Biochemist: The target is L-rhamnose mutarotase from a Dehalococcoidia bacterium, possibly just one domain of it.

Target sequence: MRGEQPFILLRARVKDDRATFSAWFRSQHLREVAKIPGISSVQWGETREGTMLGVYCFEDARAMQGSFGSAEAAYARGMWASWSDKLDEFSVEMHFALTPPTMTLSVN

Starting minibinder: MIEELIEELREIYERNKEYGPDDVDDILPFLFDVLLIAYRMIKDPEKRKKAKKKILSFFREIAKESGSPEDEKLYEEYKKKLR

This is the structural model for those sequences.
Amino acid sequence: MRGEQPFILLRARVKDDRATFSAWFRSQHLREVAKIPGISSVQWGETREGTMLGVYCFEDARAMQGSFGSAEAAYARGMWASWSDKLDEFSVEMHFALTPPTMTLSVN
Amino acid sequence: MIEELIEELREIYERNKEYGPDDVDDILPFLFDVLLIAYRMIKDPEKRKKAKKKILSFFREIAKESGSPEDEKLYEEYKKKLR
């Protein structure tokens, strides 16, 4: 089962204090996510509407399965406690890619 | 919001099971914590009450599917966090 690399897409937005949230997300949250065993890359983006995007790629499906129970993953989830009542958007999706998605393919 | 998130988390749970039996139950704290975060976003008391019912139904359904005493204990722990 080679060729698939699962990734999680996280979307999060706050009602107020977006600059503070963006700085925290990029510098604090993603730093801790990068420590999670089995994660191969951590990428981020921000939409025009101020939604932070986290793209957490795993080495493979097995690595993803094993990462959920790690202490590092639990810590990263717990960091949301200081923001949860300030959020107006929060979602997670799981996706699969055979290669890094994506933007370079649109140049054809 | 809560219903759509539960659907996504159910899909994540089912896909995780397809990768093998090892660490299958390790995903439960992730699923439950994500729903706790979303639950805390809800301010309206009636919407919060309805969301709590849906979240607990999901937690219980997942815990029963595994059949493990450890997962039933986890359900009880998370049920307390929804107060």
């Amino acid at each position: 089962m080679r060729g698939e690399q699962p990734f999680i897409l996280l979307r999060a937005r706050v009602k107020d204090d977006r600059a503070t949230f963006s700085a925290w997300f990029r510098s604090q949250h993603l730093r801790e996510v990068a420590k999670i065993p089995g994660i191969s890359s951590v990428q981020w983006g921000e939409t025009r509407e101020g939604t932070m995007l986290g793209v957490y790629c795993f080495e493979d499906a097995r690595a993803m399965q094993g990462s959920f129970g790690s202490a590092e993953a639990a810590y990263a989830r717990g960091m949301w406690a200081s923001w949860s009542d300030k959020l107006d958007e929060f979602s997670v999706e799981m996706h699969f890619a055979l290669t890094p998605p994506t933007m370079t393919l649109s140049v054809n | 919001m809560i219903e759509e998130l539960i659907e996504e988390l159910r899909e994540i749970y089912e896909r995780n099971k397809e990768y093998g039996p090892d660490d299958v139950d390790d995903i439960l704290p992730f699923l439950f914590d994500v729903l706790l975060i979303a639950y805390r976003m809800i301010k309206d008391p009636e919407k919060r009450k309805k969301a709590k019912k849906k979240i607990l139904s999901f937690f219980r359904e997942i815990a029963k599917e595994s059949g493990s005493p450890e997962d039933e204990k986890l359900y009880e722990e998370y049920k307390k966090k929804l107060r």

Structural biologist: Every structure and every verdict on binding here is computed, not measured.

Biochemist: The first step edits the binder with Y19M/D26G, in helices 1 and 2. What happens?

Structural biologist: The pair is expected to enhance affinity and becomes the template. Y19 lies against target A61, M64 and F96, whereas the flexible methionine meets A61 and Q65. G26 gives up the aspartate's packing on target G69 and only grazes that region. Binder N16 gains a hydrogen bond to Q65. Either edit could be responsible.

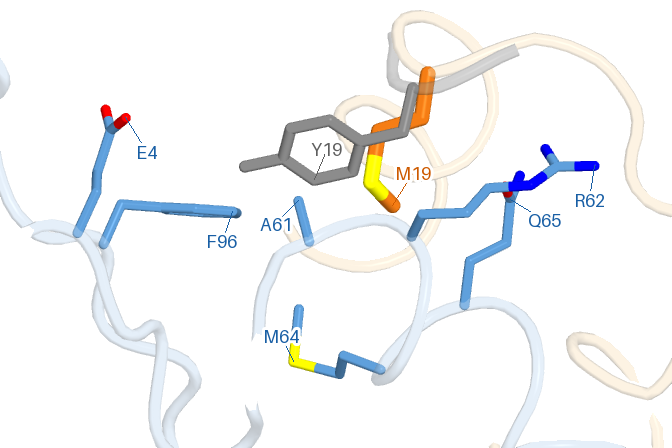
Y19M near target A61, M64, Q65 and F96, with the old side chain gray, the new one orange and target residues blue. Dashes in these pictures mark polar contacts in a single prediction; some don't hold up in repeat predictions, and the text doesn't count them.

Biochemist: What about M41K, in helix 2?

Structural biologist: It is predicted to destabilize the complex severely, so the template stands. Methionine rests on target L87, D88, E89 and F90; with lysine, no reliable pose emerges. Despite the nearby acids, this spot probably needs a nonpolar side chain against the leucine and phenylalanine.

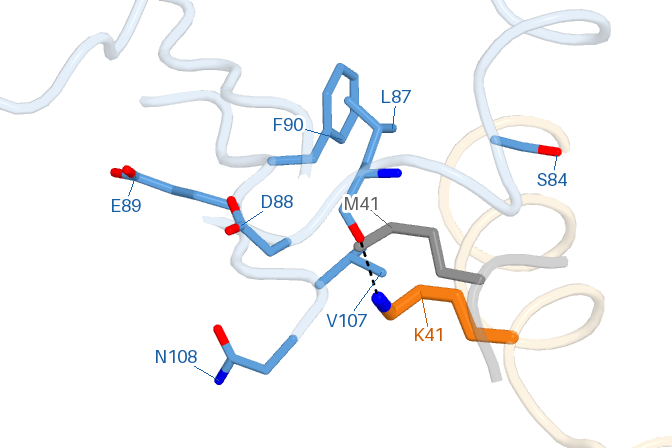
M41K with target L87, D88, E89 and F90.

Biochemist: And I12V, in helix 1?

Structural biologist: Predicted affinity hardly moves, and we keep isoleucine. Both side chains pack on target M94, so being one carbon shorter seems tolerable.

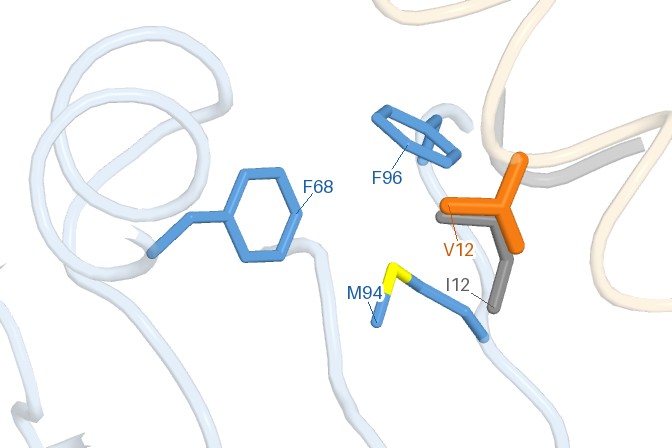
I12V beside target F68, M94 and F96.

Biochemist: E8K reverses a charge on the same helix. How does it fare?

Structural biologist: This edit is predicted to stabilize the complex and joins the template. Glutamate hydrogen-bonds to the backbone of target M94 but sits against E93, another acid. Lysine trades that bond for a salt bridge with E93, plausibly turning repulsion into attraction.

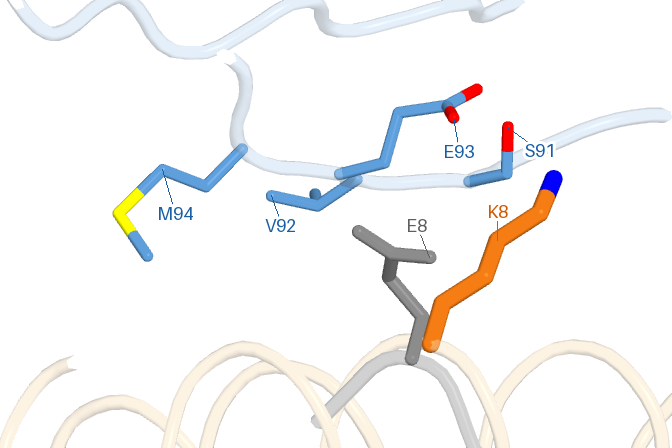
E8K near target E93 and M94.

Biochemist: What does K43Q do, in the loop after helix 2?

Structural biologist: Expected affinity stays about level, so the template is unchanged. Lysine leans on target D85, while glutamine only brushes D85 and K15. The charge here appears to matter little.

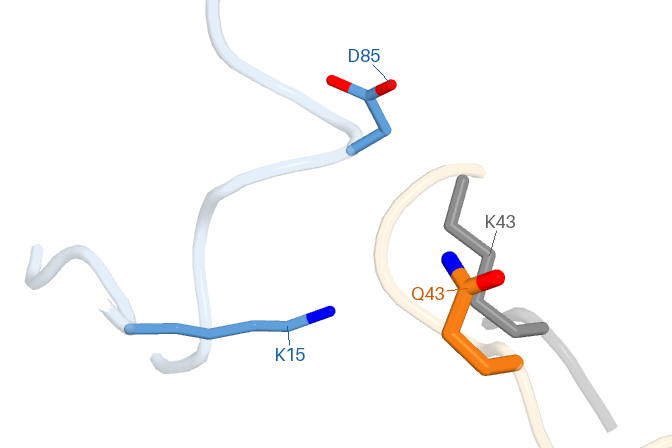
K43Q with target K15 and D85.

Biochemist: Next is L5I/F30Q, one edit in each of those helices.

Structural biologist: Together they are expected to reduce affinity drastically, and neither is kept. In the template, L5 touches target S91, and F30 lies on F68 and R77. The variant has no dependable pose. Replacing a large nonpolar ring with a polar amide is a plausible cause, but I cannot separate it from L5I.

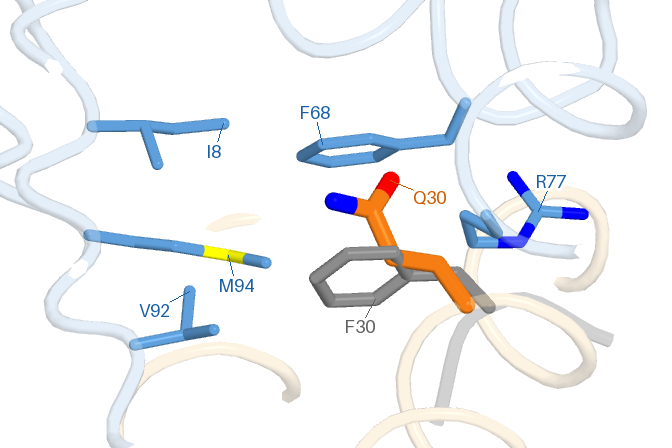
F30Q among target F68, R77, V92 and M94.

Biochemist: How about G20F/F30M/D33E, spanning the first loop and helix 2?

Structural biologist: The complex is predicted to be strongly destabilized, and all three are dropped. F20 covers target A61, R62 and Q65, where glycine made a backbone hydrogen bond to Q65. M30 keeps F68 but exchanges R77 for M94. E33 still touches R77 but lacks the aspartate's salt bridge. Weaker engagement of R77 may outweigh the new loop packing, though no edit is isolated.

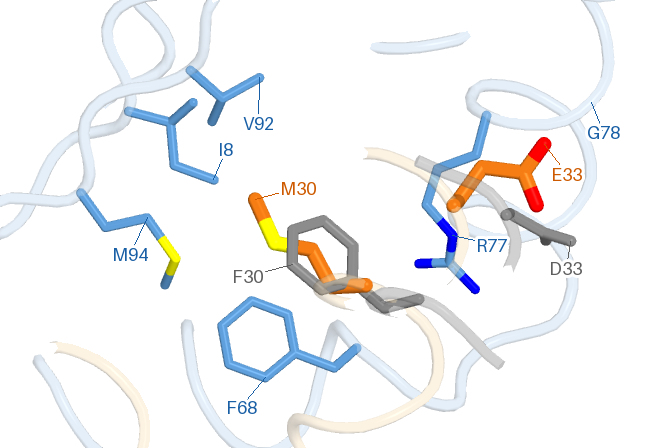
F30M and D33E near target F68, R77 and M94.

Biochemist: And V24N, in the first loop?

Structural biologist: It should enhance affinity, according to the prediction, so it enters the template. Valine only skims target Q65 and G66, whereas asparagine settles against G69. Binder I12 and N16 also reach F68. A polar residue may suit this loop better, though the gain could come from those neighboring adjustments.

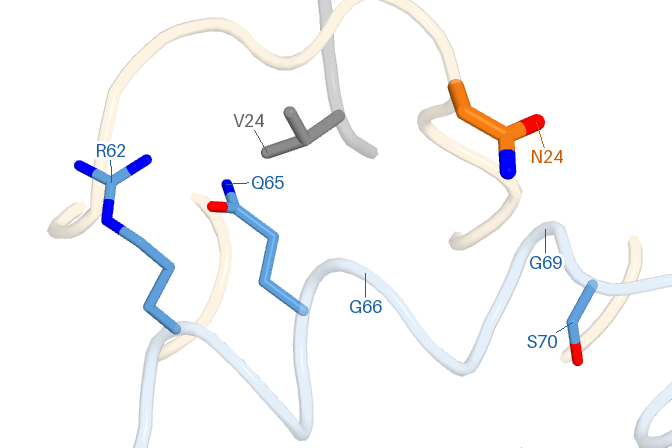
V24N near target Q65, G66 and G69.

Biochemist: What comes of I12H/M41Y?

Structural biologist: A large reduction in affinity is expected, and the template stays. H12 hydrogen-bonds to the backbone of target M94 but loses isoleucine's contact with F68. Y41 hydrogen-bonds to the backbone of F90 but no longer packs on that residue. The new bonds apparently fail to repay the lost nonpolar packing, although either edit might dominate.

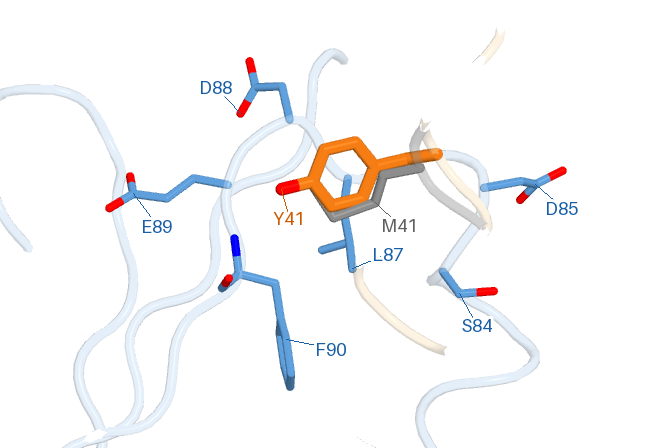
M41Y with target D85, L87, D88, E89 and F90.

Biochemist: What about F30L by itself?

Structural biologist: It is predicted to destabilize the complex sharply and is set aside. Leucine touches target F68 and R77 just as phenylalanine does, while binder I12 loses F68 and M19 loses R62. The contacts hardly explain so large an effect; perhaps this pose needs the ring's broad face.

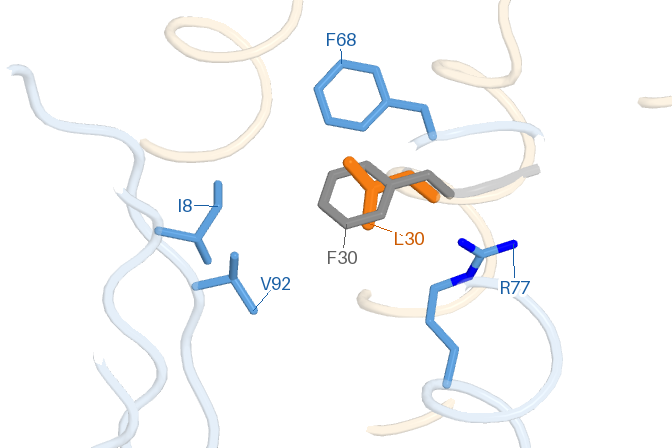
F30L near target F68 and R77.

Biochemist: Then L9S/G20F/F30L combines a helix 1 edit with two we have seen. What is the result?

Structural biologist: The combination is expected to enhance affinity and becomes the template. The binder shifts on the target. F20 replaces glycine's backbone bond to Q65 with packing on target A61, R62, Q65 and F96, and L30 now lies on F68 and M94, away from R77. L9 only grazed V92, and S9 only grazes L105. Binder L5 moves from S91 to L105 and V107, and K8 abandons its E93 salt bridge for L105.

Biochemist: How does that square with F30L alone?

Structural biologist: Leucine's effect evidently depends on context, and it may fit the new pose better. No variant shows whether L9S, G20F or the combination drives the shift.

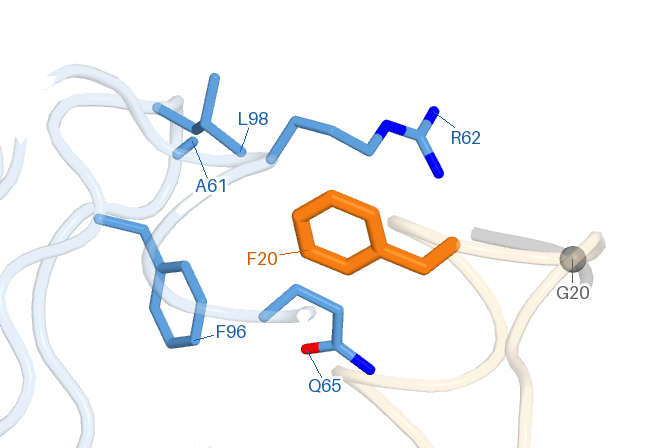
G20F near target A61, R62, Q65 and F96, with the old binder laid onto the new pose.

Biochemist: How does I27N fare, in helix 2?

Structural biologist: Affinity is expected to be reduced, so isoleucine stays. Both residues touch target F68, but an amide is probably a poorer partner for that ring than a hydrocarbon. Binder R15 also slips off P100.

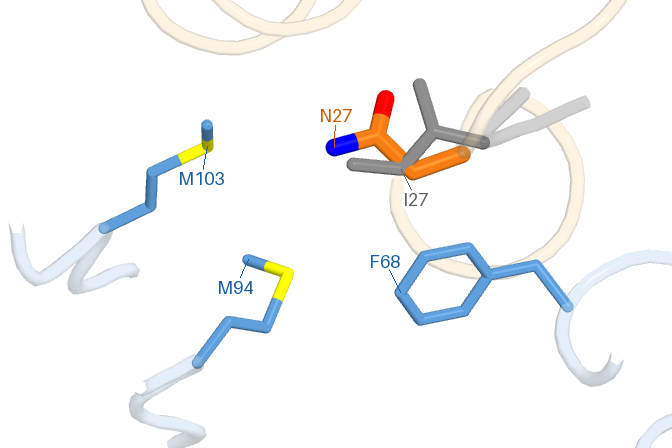
I27N beside target F68, M94 and M103.

Biochemist: And D23L, back in the first loop?

Structural biologist: The prediction is a destabilized complex, and the edit is discarded. Aspartate hydrogen-bonds to target Q65 through both backbone and side chain. Leucine merely packs on R62 and Q65, which suggests that nonpolar contact cannot replace those bonds.

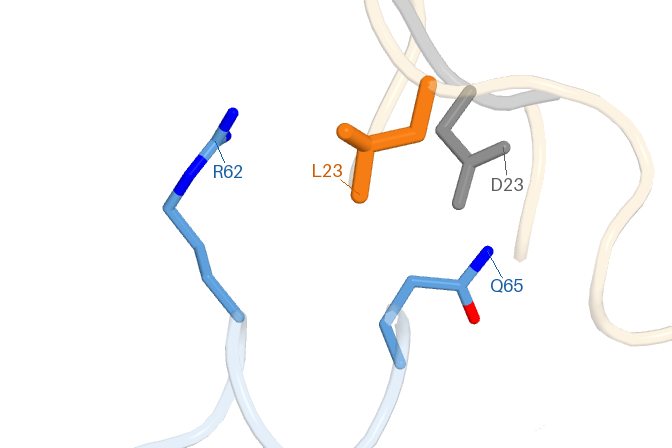
D23L with target R62 and Q65.

Biochemist: What does F20Y/D22I do in that loop?

Structural biologist: It is expected to reduce affinity, leaving the template as it is. Tyrosine adds a hydrogen bond to the backbone of target A61 but loses phenylalanine's packing on F96. I22 forfeits the aspartate's salt bridge with R62 and finds no lasting partner. Either loss could account for the result.

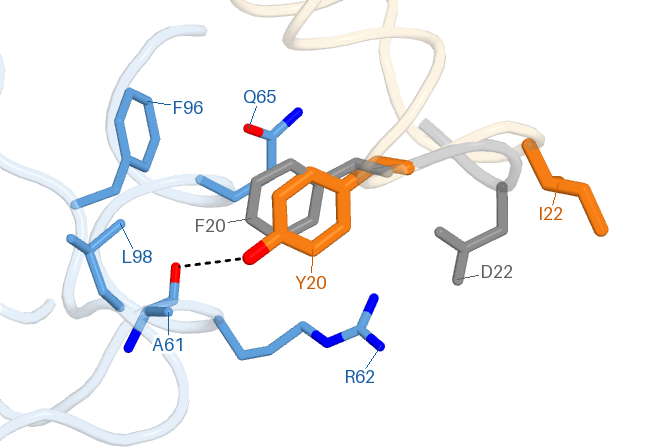
F20Y and D22I near target A61, R62, Q65 and F96.

Biochemist: What about R15M, in helix 1?

Structural biologist: The complex is predicted to be about as stable as before, and arginine is retained. It packs on target P100 and M103 and hydrogen-bonds to the backbone of T102. Methionine keeps only M103, so the other contacts seem dispensable.

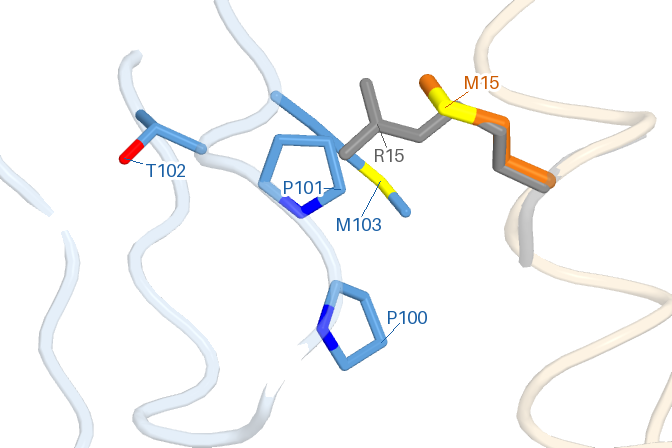
R15M near target P100, T102 and M103.

Biochemist: And N16Q/F20H?

Structural biologist: These edits are predicted to destabilize the complex and are not carried forward. Q16 preserves asparagine's hydrogen bond to target Q65. H20 also bonds to Q65 but gives up A61, R62 and F96. Binder M19 loses F96 and L98, and D23 loses a hydrogen bond to Q65. I suspect the smaller, more polar ring, but N16Q may contribute.

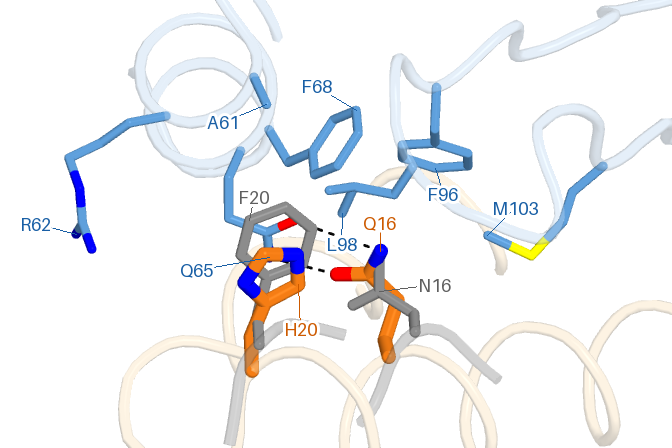
F20H and N16Q near target A61, R62, Q65 and F96.

Biochemist: Which design comes out best overall?

Structural biologist: The template carrying E8K/L9S/Y19M/G20F/V24N/D26G/F30L. It is expected to enhance affinity greatly over the starting design, and its interface is predicted with confidence.

Final minibinder: MIEELIEKSREIYERNKEMFPDDNDGILPLLFDVLLIAYRMIKDPEKRKKAKKKILSFFREIAKESGSPEDEKLYEEYKKKLR

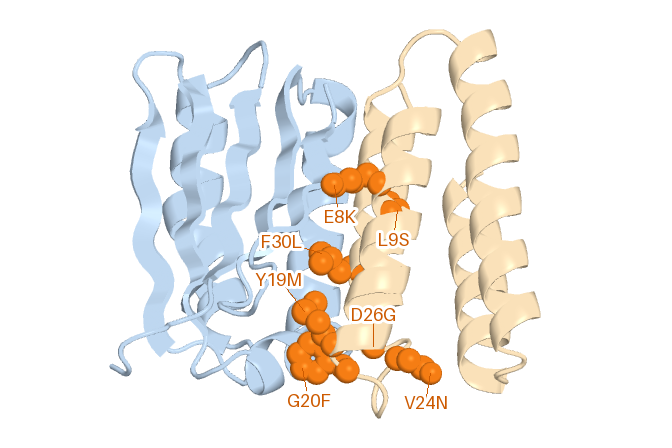
The whole final complex, with the target pale blue, the binder pale orange and side chains that differ from the start as orange spheres.

Biochemist: So what does this target want from a binder?

Structural biologist: The predictions favor broad nonpolar packing with specific polar partners alongside. On helix 1, binder L5 and I12 cover target M94, M103, L105 and V107, and M19 meets F96 and L98, next to F20 on A61 and F96. On helix 2, I27 and L30 lie against target F68, I37 against W80 and F90, and M41 against L87 and V107. Positions 5, 19, 20 and 37 are less certain, having changed only in combinations or not at all.

Among polar contacts, the predictions favor binder D23 bonding to target Q65, and the best design also pairs N16 with Q65, D22 with R62 and D33 with R77. Asparagine is preferred to valine at binder position 24, and lysine to glutamate at 8 when it faces target E93. Positions 15 and 43 look tolerant.

The predictions argue against lysine at binder position 41, asparagine at 27 and leucine at 23, and more tentatively against trading nonpolar packing for a hydrogen bond at 12, 20 or 41. Position 30 depends on its surroundings: phenylalanine is favored in the original pose, and leucine only with the accompanying edits that come with the shifted one.